Designing a minibinder against a bacterial DUF559 domain-containing protein

The target is a bacterial DUF559 domain-containing protein, or possibly one domain of it: MLPFNKRLKCFARALRRNMTDAENRIWAKIRRKQLKGHQFYRQKNIGNYIVDFYCPAANLIIEIDGGQHYSDEGLRRDAVREKYLEHLGFEVIRFSDRDVFENLEAVLDIVSDHLVSVEP

The starting minibinder is: EKEFKKNLKAMTLKEIKKIFKKFYLEDEEEFKKQNPYTGGMSKEEWADDSAQDSVDQLYEEYAEEFKNQ

Modelled complex:
Amino acid sequence: MLPFNKRLKCFARALRRNMTDAENRIWAKIRRKQLKGHQFYRQKNIGNYIVDFYCPAANLIIEIDGGQHYSDEGLRRDAVREKYLEHLGFEVIRFSDRDVFENLEAVLDIVSDHLVSVEP
Amino acid sequence: EKEFKKNLKAMTLKEIKKIFKKFYLEDEEEFKKQNPYTGGMSKEEWADDSAQDSVDQLYEEYAEEFKNQ
């Protein structure tokens, strides 16, 4: 089973190696159902896209934008991506790295507001 | 990928967690990188918690292969 164990190792590494410092800060606060008991996943494949964070119970996607998407081509790709995800029934909220570094509590408050709308 | 899914079907989530935990216990550099975000977990606690995160994510992606567990 050497190839199988290697594949599991690659799976585990992929979840962690692609995360920015901003993403790690958010994950630390939402992982393991810490935020209103909701399960989040990271680096989730949805269609042709990999989203930063995903909460299935709320159909909520969270994107952390490093600012590289402000070219004309980047803006068009972001619009196509958002339309696709919204068409599938997901709600997409987007924060910058700066939002996370400077205002993490406000980011979490906004995320929490989207979770309250899902349940009693 | 078909072979990977076949092997997943042959294993319990507990067995897979043990494999993940071994990977995390061996990864000192990742522990040092992640530890500032853990609130002071020991390496053992971090490895166990990280293994469970990996299992939860694996289950979300491959739920069909684990239906009978």

All structures and binding outcomes here are predictions from a modelled interface, not measurements.

What happens with Thr38Tyr + Ala63Pro, two substitutions in the binder's loops? This mutant is expected to be a stronger binder than the starting design. Neither original residue has a lasting contact with the target, and nor does Pro63, but Tyr38 rests against the target's Ala28 and Arg31. The binder's Tyr37 and Glu61 also gain packing, against target Asp21 and Phe11 respectively. The longer reach of tyrosine is a plausible reason, although the two substitutions are not tested separately. Both are kept, and this mutant becomes the baseline for comparison.

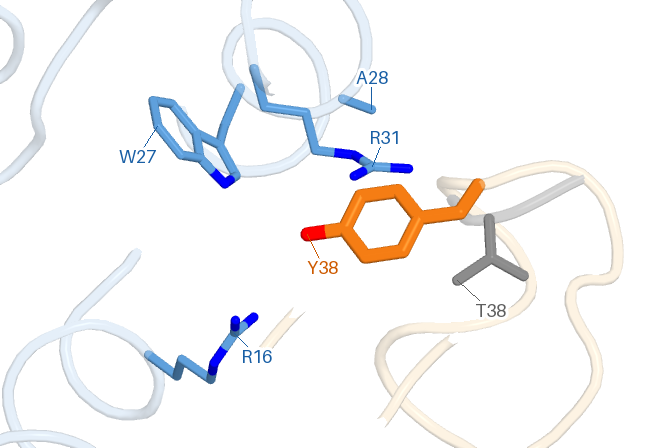
Thr38Tyr, with the old side chain in gray, the new one in orange, and the target's Arg16, Trp27, Ala28 and Arg31 in blue. These views use one predicted model apiece and draw its polar contacts as dashes; the description keeps to bonds found in a majority of the models.

How does Leu8Lys, in the binder's first helix, fare? The predicted effect is strongly negative, so leucine stays. Binder Leu8 lies against the target's Phe4, whereas lysine finds no steady partner. The binder's Glu1 and Phe4 also lose hold of target Arg7, and its Ile19 leaves target Asn5. A charge in this hydrophobic cluster probably unsettles the surrounding interface.

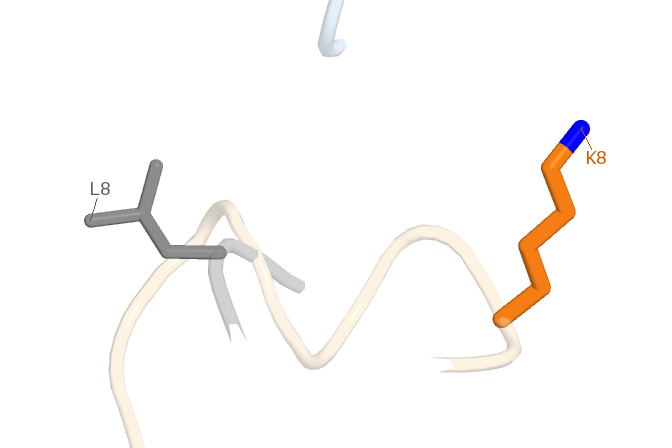
Leu8Lys, with the old binder laid onto the new pose and no target residue near enough to draw.

What about Leu8Phe + Tyr62Glu, which changes the same position and the loop after the fourth helix? This mutant is expected to be a much weaker binder and is dropped. In the baseline, binder Leu8 meets target Phe4, and binder Tyr62 only grazes target Arg7. The mutant cannot be placed reliably on the target, so its contacts are unknown and neither substitution can be singled out.

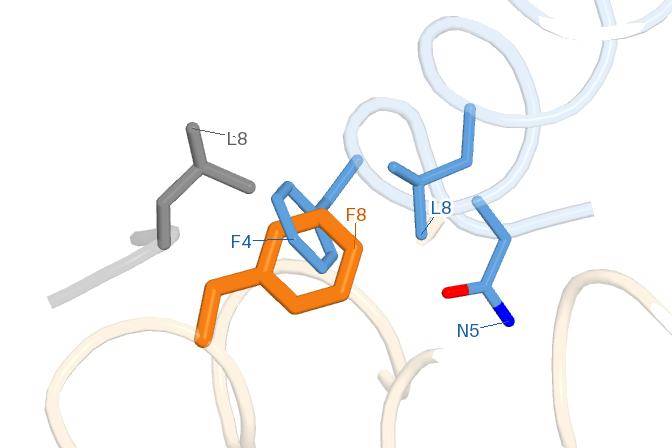
Leu8Phe, with the mutant laid onto the earlier design's pose beside the target's Phe4, Asn5 and Leu8.

What does Asn35Ser do in the third helix? Its predicted effect is positive, and it joins the baseline. Neither asparagine nor serine touches the target consistently. Elsewhere, binder Glu30 gains a salt bridge to target Arg16, while binder Asp49 loses one to target Arg32. The effect may be indirect, as these contacts do not clearly explain it.

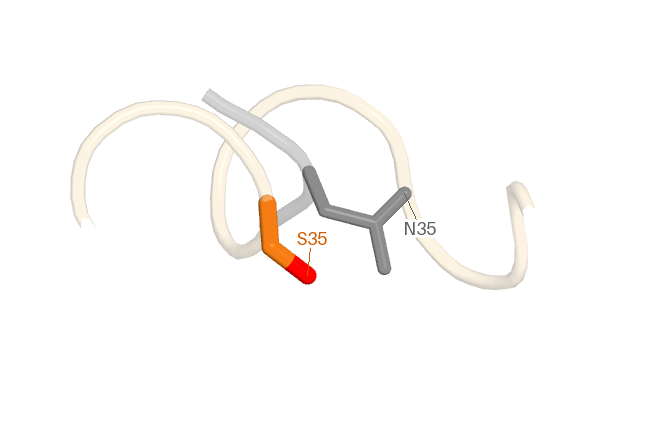
Asn35Ser, with no target residue close enough to be shown.

How does the fourth helix respond to Ser54Ile? The mutant is expected to be a weaker binder, and serine is retained. Ser54 just brushes the target's Phe11, Ala12 and Leu15, while isoleucine packs against the first two. However, binder Phe20 loses its contact with target Phe11, and binder Tyr24 loses its hydrogen bond to target Arg16. The branched side chain may win its own contacts by crowding its neighbours.

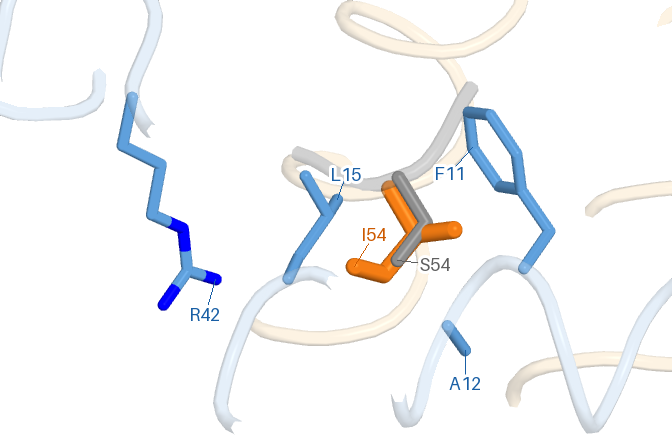
Ser54Ile beside the target's Phe11, Ala12, Leu15 and Arg42.

What follows from Asp53Leu + Leu58Tyr, both in the fourth helix? A large negative effect is predicted, leaving the baseline unchanged. Binder Asp53 forms salt bridges with target Arg31 and Arg32, and binder Leu58 sits against target Phe11. No dependable model of the mutant complex emerges. Removing the charge, enlarging the packing residue, or both could be responsible.

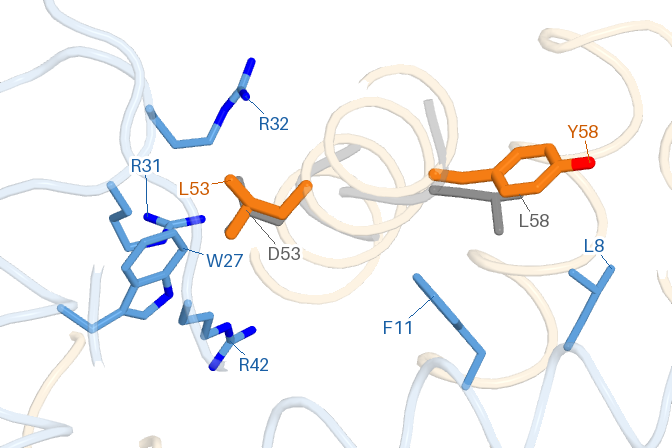
Asp53Leu + Leu58Tyr laid onto the earlier design's pose, with the target's Leu8, Phe11, Trp27, Arg31, Arg32 and Arg42.

What is the effect of Phe23Leu, in the second helix? Predicted binding is about the same, and the baseline keeps phenylalanine. The ring contacts the target's Asn5, Leu8 and Lys9, and leucine preserves the latter two contacts. Target Arg32 also trades its salt bridge with binder Asp53 for one with binder Asp49. A smaller hydrophobic side chain seems sufficient at position 23.

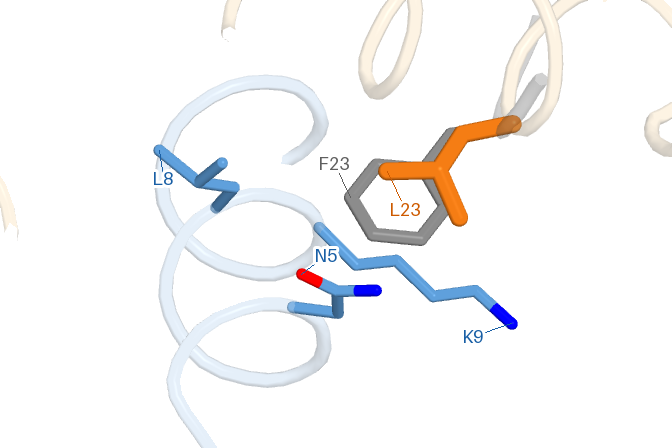
Phe23Leu with the target's Asn5, Leu8 and Lys9.

How does Glu30Phe + Glu60Ala, in the third and fourth helices, compare? It is expected to be a weaker binder and is set aside. Phe30 still lies against target Arg16 but cannot make the salt bridge that glutamate does. Ala60 keeps contact with target Tyr41 but gives up both packing and a salt bridge with target Lys44. Target Arg32 also loses its bridges to binder Asp53 and Asp56. New links from binder Asp49 to that arginine and from binder Gln34 to target Asn24 apparently do not compensate. Lost charge pairing is a likely cause, but the cost cannot be assigned to either substitution.

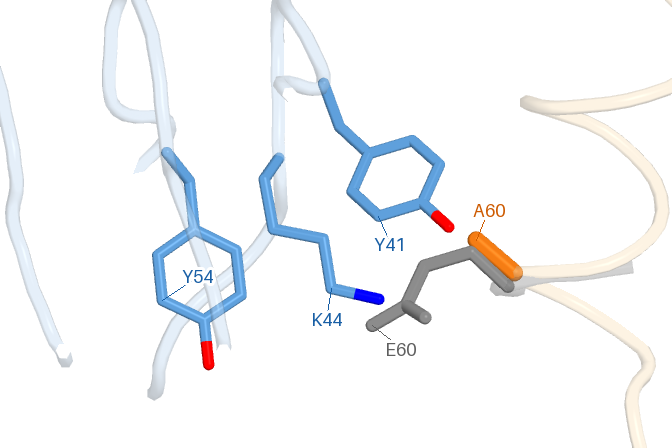
Glu60Ala with the target's Tyr41, Lys44 and Tyr54.

What if the fourth helix carries Asp56Tyr? The predicted effect is strongly negative, and aspartate remains. Binder Asp56 forms a salt bridge with target Arg32, while tyrosine instead leans on that arginine and on target Gln39. Packing appears to be a poor replacement for the charge pair, even though binder Asp49 picks up a bridge to the same arginine.

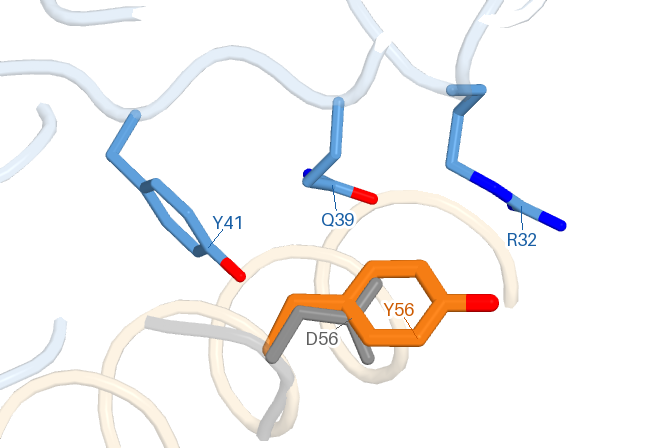
Asp56Tyr with the target's Arg32, Gln39 and Tyr41.

Where does Phe23Ile + Glu60Phe, in the second and fourth helices, leave the design? The predicted effect is roughly neutral, so neither is adopted. Ile23 holds on to the target's Leu8 and Lys9 but not its Asn5. Phe60 loses the salt bridge to target Lys44, yet keeps packing against the target's Tyr41 and Lys44 and extends to its Tyr54 and Pro56. The broader contact may offset the lost charge, though this pair alone could also conceal opposing effects.

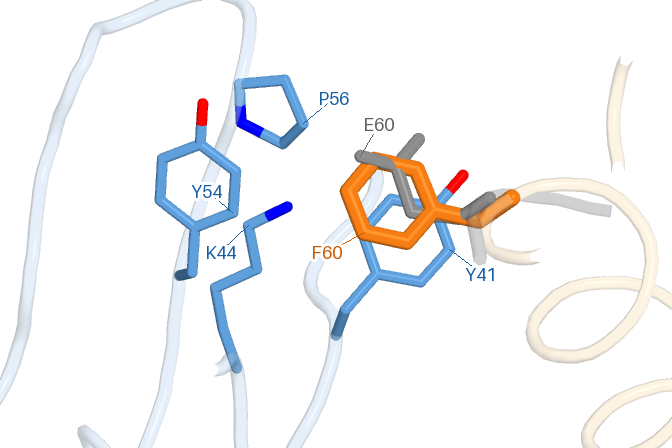
Glu60Phe with the target's Tyr41, Lys44, Tyr54 and Pro56.

What does Asp56Trp bring to the fourth helix? This mutant is expected to be a much weaker binder and is not kept. Tryptophan touches target Gln39 in place of aspartate's salt bridge to target Arg32, which again pairs with binder Asp49. Both aromatic replacements fare alike, suggesting that position 56 needs its negative charge, has little room for bulk, or both.

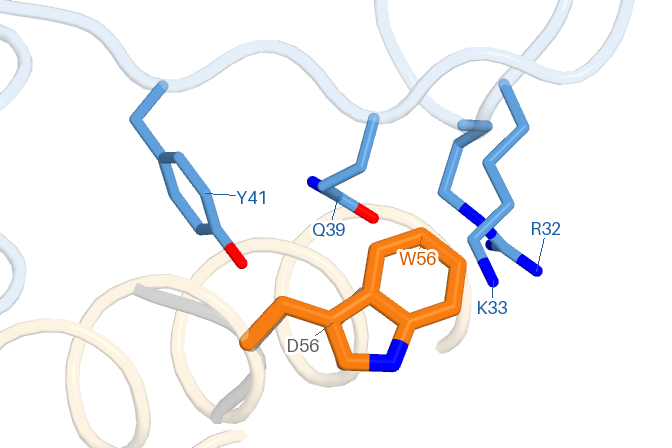
Asp56Trp with the target's Arg32, Lys33, Gln39 and Tyr41.

How about Tyr37Asp, in the third helix? Its predicted effect is negative, so tyrosine stays. Tyr37 hydrogen-bonds to target Asp21 and lies along the target's Asp21, Asn24 and Arg25. Aspartate exchanges all of this for a salt bridge with Arg25, and binder Tyr24 loses its hydrogen bond to target Arg16. Here a new charge pair seems to be worth less than a ring that supplies both surface and a hydroxyl group.

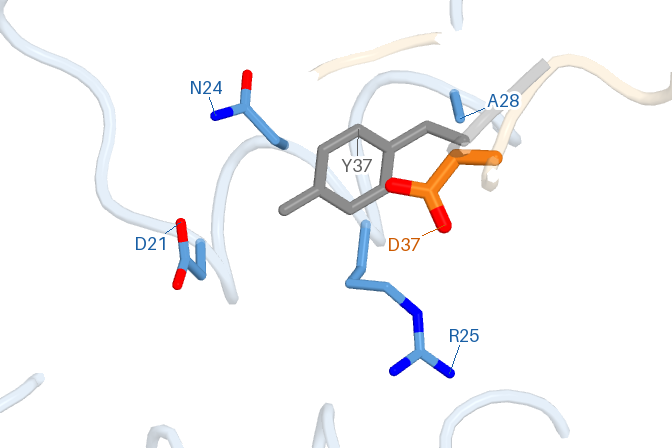
Tyr37Asp with the target's Asp21, Asn24, Arg25 and Ala28.

What comes of Tyr62Ile, in the loop after the fourth helix? A much weaker binder is expected, and the baseline stands. In the current baseline, Tyr62 hydrogen-bonds to target Arg7. Isoleucine is shorter, lacks a hydroxyl group and makes no persistent contact. Binder Ile16 also parts from target Leu8, while binder Ile19 meets target Phe4, so the tyrosine may help position the nearby hydrophobic cluster.

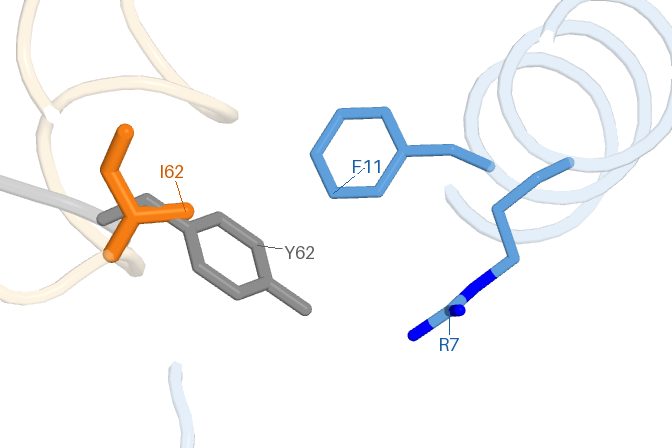
Tyr62Ile with the target's Arg7 and Phe11.

How does Tyr38Pro, in the loop after the third helix, turn out? The predicted effect is large and negative, so Tyr38 is retained. Its packing against target Ala28 and Arg31 gives way to a glancing contact between proline and target Arg25. Next door, binder Tyr37 loses its hydrogen bond and packing with target Asp21. Proline removes the aromatic ring and probably reshapes the loop, and salt bridges gained by binder Asp48 and Asp53 do not appear to make up for that.

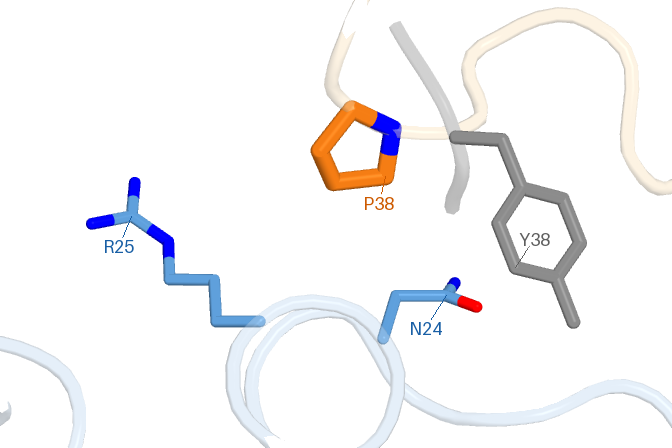
Tyr38Pro, with the old binder laid onto the new pose beside the target's Asn24 and Arg25.

What does Phe23Ile do by itself? It is expected to bind about as well as the baseline and is not carried forward. Like leucine, isoleucine keeps the contacts with target Leu8 and Lys9 and drops the one with target Asn5. Since Phe23Ile is neutral both alone and with Glu60Phe, that second substitution is probably close to neutral too.

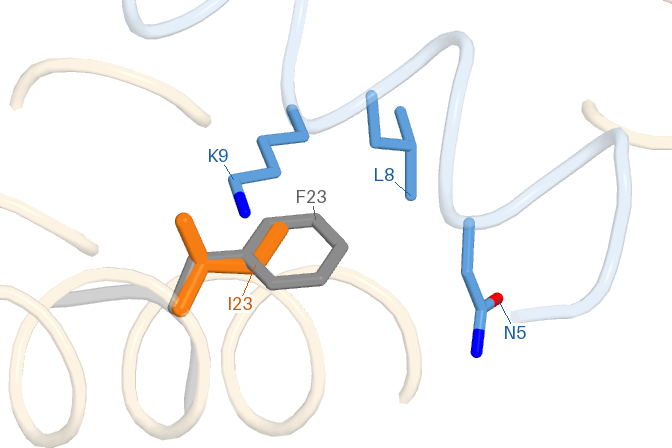
Phe23Ile with the target's Asn5, Leu8 and Lys9.

What happens with Ser54Asp, in the fourth helix? This mutant is expected to be a much stronger binder and becomes the baseline. Where serine only skims the target's Phe11, Ala12 and Leu15, aspartate settles against Ala12 and forms a salt bridge with target Arg16. Binder Tyr38 also gains a hydrogen bond to target Arg31. The contrast with isoleucine suggests that this position benefits from pairing with the nearby positive charge rather than from added hydrophobic bulk.

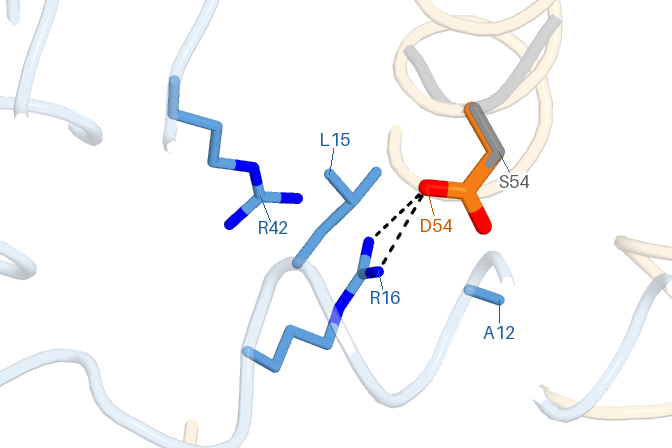
Ser54Asp with the target's Ala12, Leu15, Arg16 and Arg42.

The best design overall carries Asn35Ser + Thr38Tyr + Ser54Asp + Ala63Pro. Its interface is modelled with confidence, and it is expected to be a much stronger binder than the starting design.

Its sequence is: EKEFKKNLKAMTLKEIKKIFKKFYLEDEEEFKKQSPYYGGMSKEEWADDSAQDDVDQLYEEYPEEFKNQ

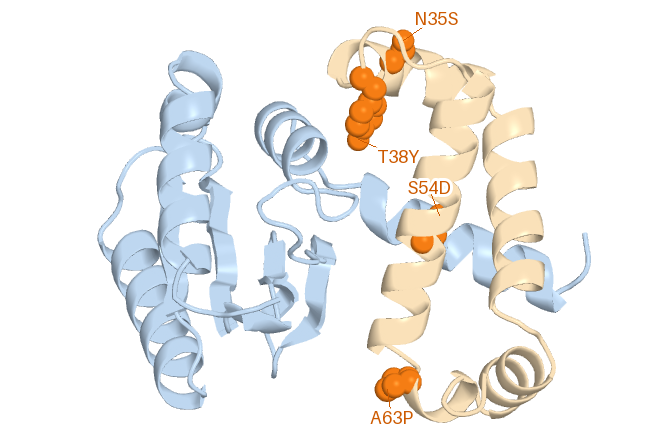
The whole final complex, with the target in pale blue, the binder in pale orange and the side chains that differ from the start as orange spheres.

What does this target want from a binder? The predictions favor a hydrophobic face over the target's Phe4, Leu8, Phe11 and Ala12, supplied by binder residues including Phe4, Leu8, Ile16, Ile19, Phe20 and Leu58. Binder position 23 accepts phenylalanine, leucine or isoleucine. They also favor acidic side chains facing the target's arginines, with binder Asp54 at Arg16, Asp56 at Arg32, Asp49 at Arg31, and Asp53 at both Arg31 and Arg32. Tyrosine suits binder positions 37, 38 and 62, where it hydrogen-bonds to target Asp21, Arg31 and Arg7 respectively. Serine is favored over asparagine at binder position 35 for unclear reasons, and position 60 appears to take either glutamate or phenylalanine.

On the binder, the predictions argue against lysine at position 8, aspartate at 37, proline at 38, isoleucine at 54 or 62, and large aromatic rings at 56. They favor adding a contact where a side chain does little, provided that the neighbouring packing, hydrogen bonds and key salt bridges survive.